An exposed isoleucine, flanked on its helix by glutamines and a serine, marks this site on the probable transcription termination protein NusA from a Candidatus Aenigmatarchaeota archaeon. A 79-residue minibinder faces it with its second and third helices. All structures and binding effects here are computed predictions, not experimental measurements.

Target sequence: MKVTLDQNTIQSISLFQNLTGSSVVDAISEGDEIYFVIAQGQYGSTVGKNGSKIKNAERVFKKSIKVFEYSEGLEEFIKNIIPGVQEFSVKEKTVFVKIKPNDKAKVIGKGGKNIKIINKFLQRLFDMEELKVK

Starting binder: MTALERFEAELEESFREYLEKAEREGINPSPEEIENKRQIVELIKQFLRQIFAQHGATENSVAVAKLWVKMLRQQLGLD

Folding the sequences together gives this model.
């Protein structure tokens, strides 16, 4: 197991659920950002009209918040969190995705921050080790 | 027994299994480590109660609870 539950992040779950009405599946706090994975079907209601619930939650937490929608299917989950996936495959415990070259930097994030978070969720929720962008 | 009560019981059983495994294997976790894991169990129970209060024992609520039991068991070294 490469990812452990963080007590401070778990405490944030209850507050986020109160502010948004979401059912949180997992959460990771990293620096000035919190990433929530929420139950399937709840994305729209969680972010609210024009993102109003997330904007309010960010004000309360004094942190940037990103929300990903859970799916029981690995491919569907990946497509929920990475827009524009052109190809998807799995070999052993590694997920491979093909993304348009112009979108790679957004998916990887500054200093690899986004892909590190994605890897942690994949490790916890799907028993995968990592995602590689082709 | 309600679905929520079953999941709370699964969380408590997982904590008990953790303590029993540690004793059986001669591992002596610190009091701080034990308390940390107890707090995680209580926090999970708290937000599961919130989910079930807000949404009921739906297929989604049950799926979320199953995932949290799995993740707790992984943290405890049981699975």

Each trial edits the parent, the best binder so far.

## Positions 60 and 71

Do histidine in place of Asn60 and tyrosine in place of Met71 improve binding? No, a large regression is predicted, and the parent stays. Position 60 trades its hydrogen bond to the target's Gln40 backbone for one to target Tyr70. Tyr71 bonds to target Arg124 but leaves target Asp26 and Leu125. The pose shifts and helix 2 loses contacts, suggesting that the larger rings together fit poorly.

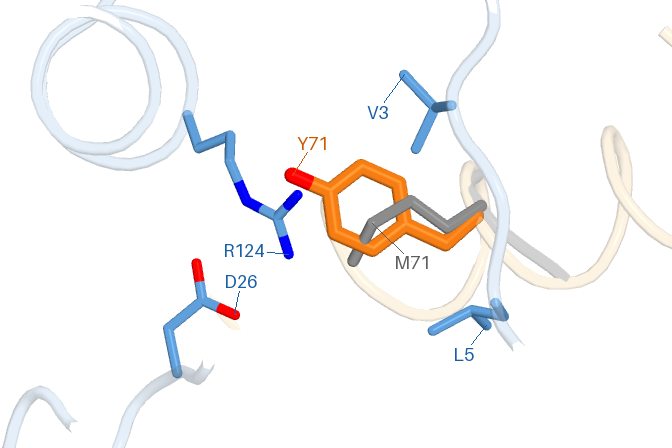
Tyrosine (orange) in place of Met71 (gray), with target Val3, Leu5, Asp26 and Arg124 (blue) and the old binder laid onto the new pose. Only one of the repeated predictions is pictured each time, with dashes for its possible hydrogen bonds; the description keeps to bonds found in a majority of the models.

## Positions 43 and 54

How do phenylalanine in place of Leu43 and arginine in place of Gln54 change binding? They boost predicted binding, and both are carried forward. Phe43 covers target Ile10 and Gln11, as leucine does. Arg54 rests against target Gly21, which glutamine only grazes, and binder Gln39 gains a hydrogen bond to target Gln7. Either edit could be responsible.

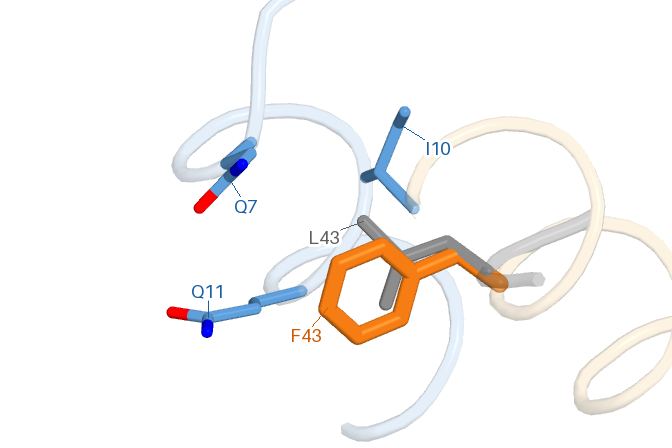
Phenylalanine in place of Leu43, with target Gln7, Ile10 and Gln11.

## Positions 46 and 60

How do asparagine in place of Gln46 and threonine in place of Asn60 alter the interaction? The modelled interaction is greatly diminished. In the parent, Gln46 merely brushes target Ser14, while Asn60 bonds to the target's Gln40 backbone. Losing that bond is a plausible cause, but the variant cannot be placed reliably.

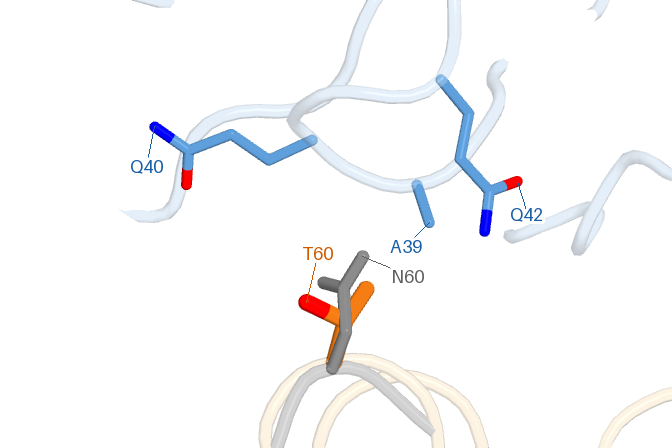
Threonine in place of Asn60, laid onto the parent's pose beside target Ala39, Gln40 and Gln42.

## Position 75

What does histidine in place of Gln75 mean for target engagement? Stronger engagement is predicted, and the edit joins the parent. His75 keeps glutamine's contact with target Thr4 and its bond to the target's Leu5 backbone, adding packing against that leucine and a bond to the target's Val3 backbone. A ring that both packs and hydrogen-bonds seems to suit this loop.

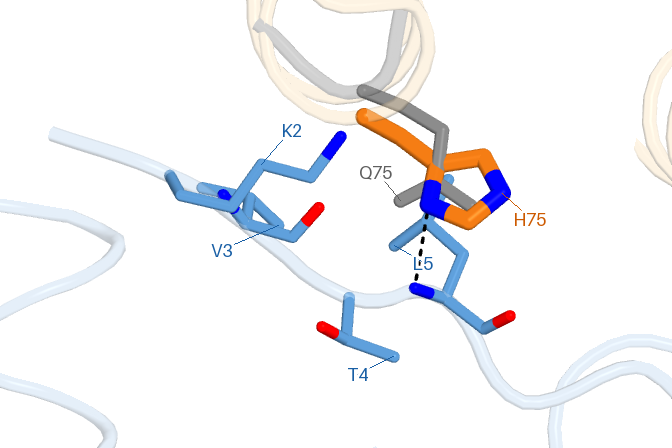
Histidine in place of Gln75, with target Val3, Thr4 and Leu5.

## Position 50

How does tyrosine in place of Gln50 compare with the parent in affinity? It is predicted to fall far short. Gln50 hydrogen-bonds to target Ser14, Gln17 and Asn18. The variant binds in a different modelled pose, with Tyr50 against target Val25, Ala39 and Tyr70. A bulky ring probably cannot reproduce the slim amide's polar network.

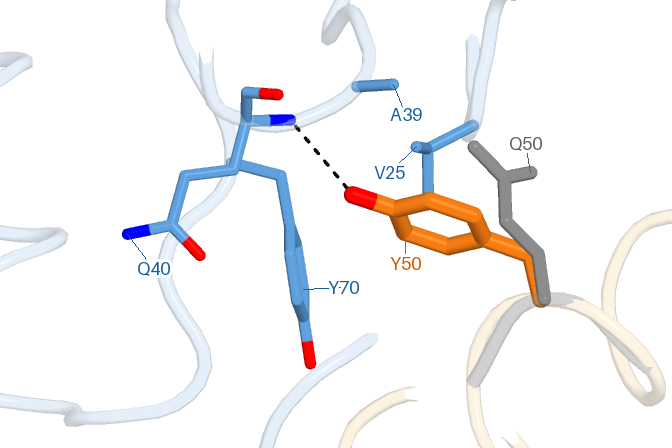
Tyrosine in place of Gln50, with target Val25, Ala39, Gln40 and Tyr70 and the old binder laid onto the new pose.

## Positions 54 and 60

Would binding be better or worse with asparagine in place of Arg54 and histidine in place of Asn60? Far worse, by prediction. The edits replace the side chains that meet target Gly21 and the target's Gln40 backbone. No dependable complex emerges to show which matters more.

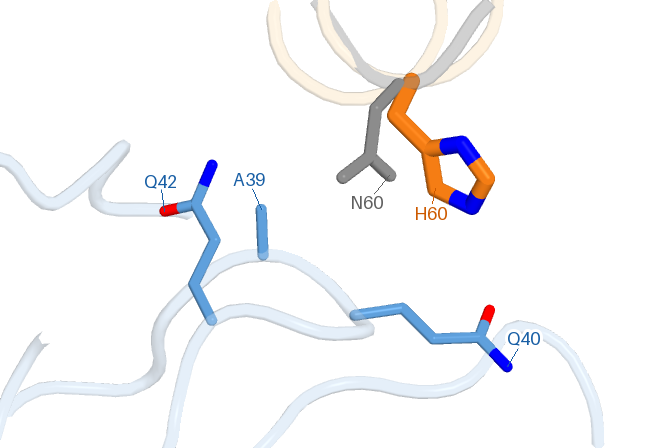
Histidine in place of Asn60, laid onto the parent's pose beside target Ala39, Gln40 and Gln42.

## Positions 51 and 74

Are histidine in place of Ile51 and valine in place of Gln74 an improvement? No, computed binding regresses sharply. In the parent, Ile51 lies against target Gln17 and Ser23, and Gln74 against target Val3. The variant's placement is uncertain, so its contacts cannot explain the drop.

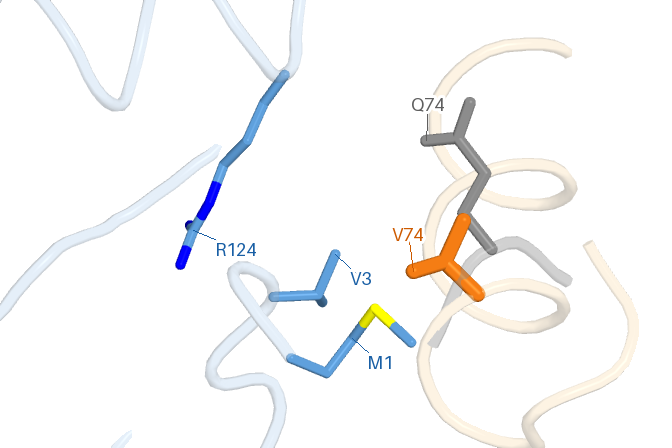
Valine in place of Gln74, with target Met1, Val3 and Arg124.

## Positions 43 and 51

What do isoleucine in place of Phe43 and valine in place of Ile51 do to binding? They leave predicted binding about as is, and neither is kept. Ile43 still meets target Gln7, Ile10 and Gln11, while Val51 retains target Ser23 but loses target Gln17. Both positions appear to tolerate smaller nonpolar side chains.

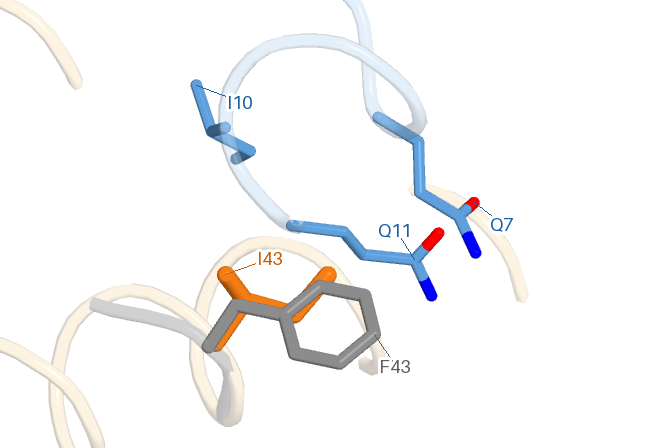
Isoleucine in place of Phe43, with target Gln7, Ile10 and Gln11.

## Positions 55 and 75

How is the interaction altered by tyrosine in place of His55 and tryptophan in place of His75? It is predicted to be severely diminished, with no trustworthy pose. In the parent, His55 hydrogen-bonds to target Gly21 and Ser23, and His75 to target Val3 and Leu5. Larger rings may not fit so close to these loops, though neither edit is tested alone.

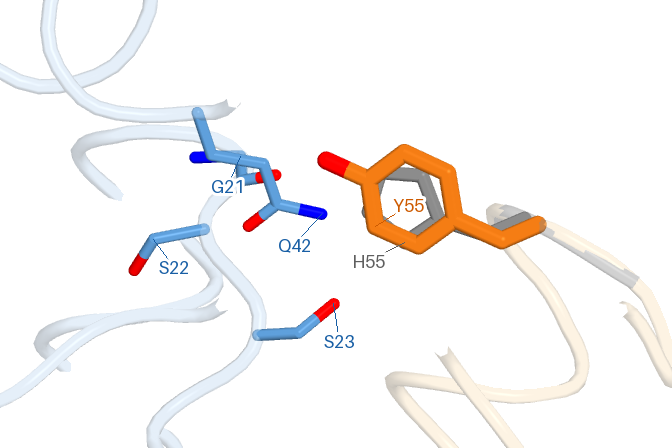
Tyrosine in place of His55, laid onto the parent's pose beside target Gly21, Ser22 and Ser23.

## Position 54

What follows for engagement from valine in place of Arg54? Much weaker engagement is expected. The arginine that reaches target Gly21 is gone, and the binder finds no convincing position. Since the start manages with glutamine here, a long, polar, helix-friendly side chain may be what counts.

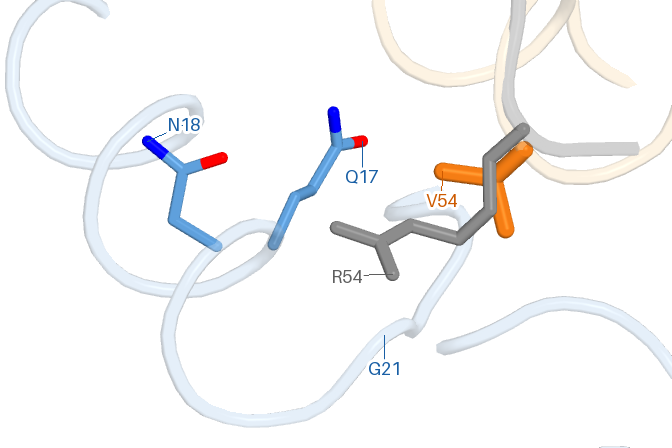
Valine in place of Arg54, laid onto the parent's pose beside target Gln17, Asn18 and Gly21.

## Positions 43 and 47

How does affinity compare with leucine in place of Phe43 and valine in place of Phe47? The variant outperforms the parent in prediction and replaces it. Leu43, the starting residue, keeps target Gln7, Ile10 and Gln11. Val47 keeps target Ile13 and a bond from its own backbone to target Gln17. Elsewhere, binder Ile40 gains target Ile10 and binder Leu67 gains target Val25, although hydrogen bonds to target Gln7 and Asn18 lapse. Less bulk may let the helices settle better.

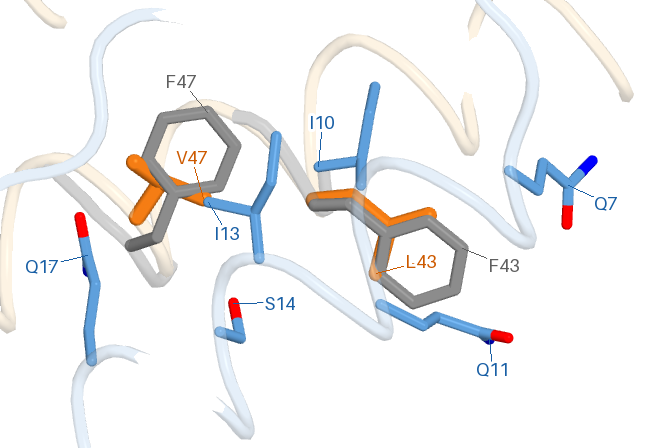
Leucine in place of Phe43 and valine in place of Phe47, with target Gln7, Ile10, Gln11, Ile13 and Gln17.

## Positions 39 and 75

Do lysine in place of Gln39 and serine in place of His75 improve binding? No, modelled binding is about level, so the parent stays. Lys39 meets target Gln7 as glutamine does. Ser75 touches target Leu5 but lacks histidine's backbone bonds. New contacts, including binder Leu72 against target Leu5, may compensate.

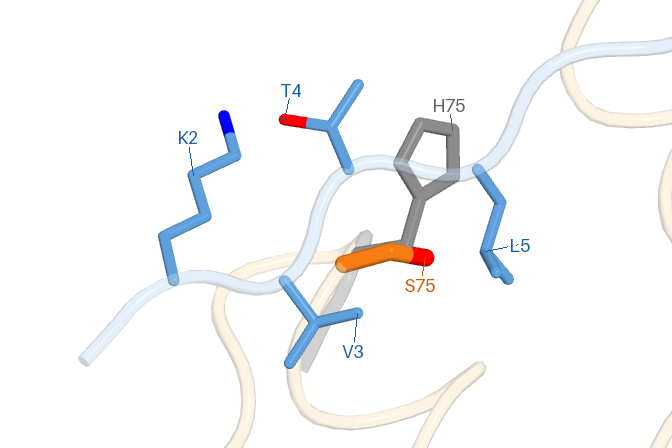
Serine in place of His75, with target Val3, Thr4 and Leu5.

## Positions 39 and 71

How does binding change with lysine in place of both Gln39 and Met71? It is predicted to stay much the same, and neither edit is kept. Lys39 retains target Gln7. Lys71 retains target Val3, adding a salt bridge to target Asp26 and a bond to the target's Val25 backbone. Repulsion from nearby target Arg124 may cancel the benefit.

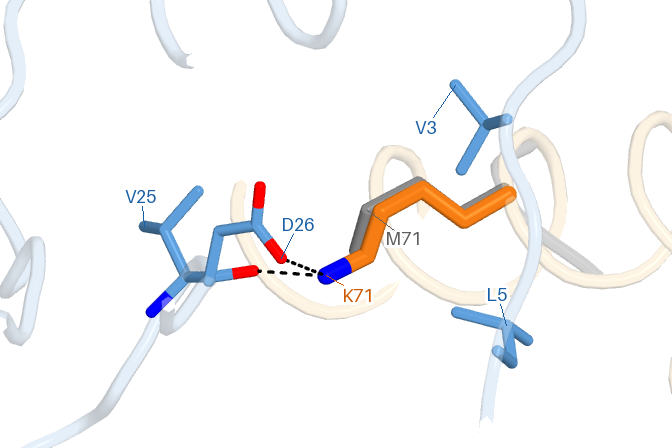
Lysine in place of Met71, with target Val3, Leu5, Val25 and Asp26.

## Position 68

How does isoleucine in place of Trp68 alter the interaction? The computed interaction is essentially unaltered, and tryptophan stays. Trp68 covers target Ile10, Ile13 and Val25 and bonds to the target's Val24 backbone, whereas Ile68 hardly reaches the surface. Binder Ile44, Val47 and Val64 gain packing, but the contacts do not fully explain this tolerance.

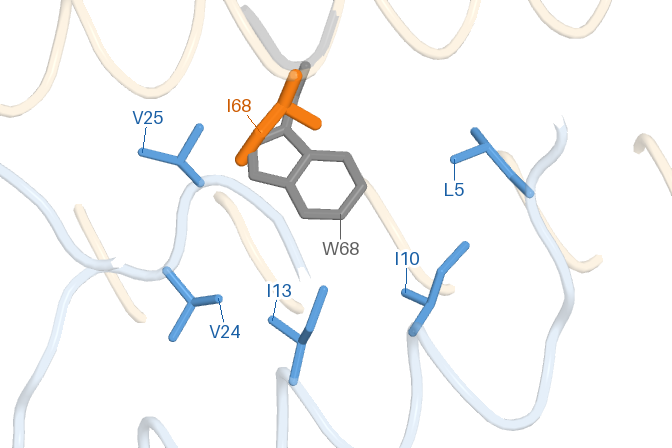
Isoleucine in place of Trp68, with target Ile10, Ile13, Val24 and Val25.

## Positions 36 and 67

What happens to engagement with isoleucine in place of Asn36 and glutamate in place of Leu67? Weaker engagement is predicted. Position 36 only skims target Gln7 either way. Glu67 keeps target Val25 but swaps packing against target Tyr70 for a hydrogen bond. A charge may be costly on this nonpolar patch, though the edits are not separated.

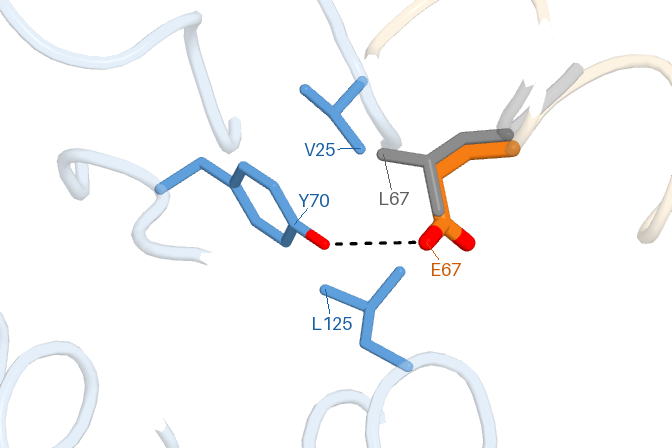
Glutamate in place of Leu67, with target Val25, Tyr70 and Leu125.

## Position 46

How does glutamate in place of Gln46 compare in affinity? It closely matches the parent in prediction and is not adopted. Both side chains sit at the fringe of target Ser14. Binder Gln50 loses a hydrogen bond to that serine without evident cost.

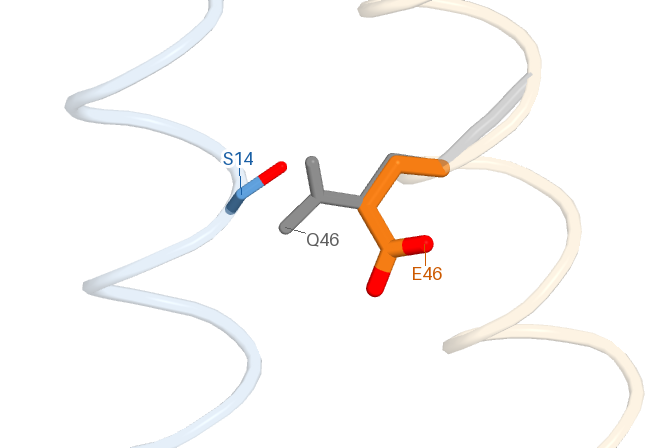
Glutamate in place of Gln46, with target Ser14.

## Positions 71 and 74

Would binding be better or worse with lysine in place of Met71 and arginine in place of Gln74? Neither, it is expected to be similar, and the parent stays. Lys71 again pairs with target Asp26 near the like charge of target Arg124. Position 74 moves its hydrogen bond from the target's Val3 backbone to its Arg124 backbone, so gains and losses may balance.

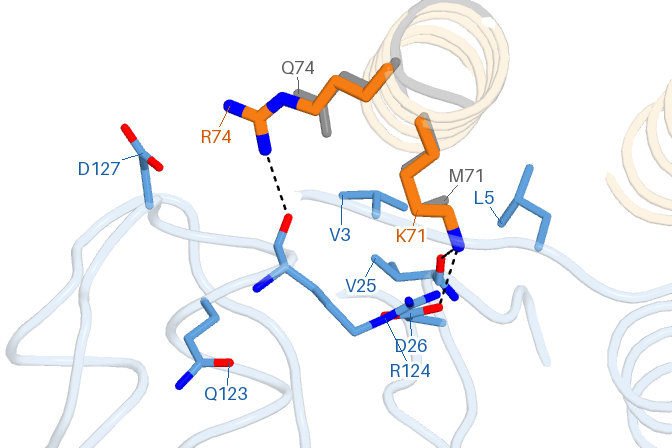
Lysine in place of Met71 and arginine in place of Gln74, with target Val3, Asp26 and Arg124.

## What the target wants

The best design carries valine in place of Phe47, arginine in place of Gln54 and histidine in place of Gln75. It is predicted to bind far better than the start, with a confidently modelled interface.

Final binder: MTALERFEAELEESFREYLEKAEREGINPSPEEIENKRQIVELIKQVLRQIFARHGATENSVAVAKLWVKMLRQHLGLD

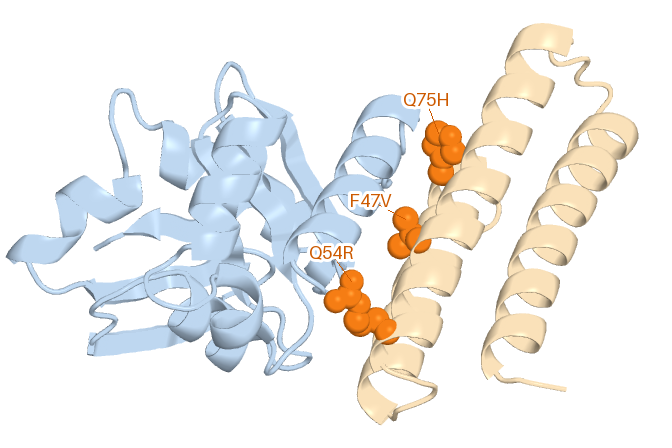
The final complex, with the target pale blue, the binder pale orange and side chains that differ from the start as orange spheres.

The predictions favor modest nonpolar side chains at binder positions 43, 47 and 51, running from target Ile10 and Ile13 toward target Ser23, and leucine at 67 against target Val25 and Tyr70. Around these they favor well-fitted hydrogen bonding: binder Gln50 to target Ser14 and Gln17, and binder His55, Asn60 and His75 to the target's loop backbones. Position 54 appears to suit a long polar residue. Single edits support the choices at 50, 54 and 75, while the rest are inferred from pairs.

Binder positions 39, 46, 68 and 71 accept some changes without predicted gain. The predictions argue against tyrosine at 50 and valine at 54 and, less certainly, against larger rings at 55 and 75, a negative charge at 67, or replacing Asn60.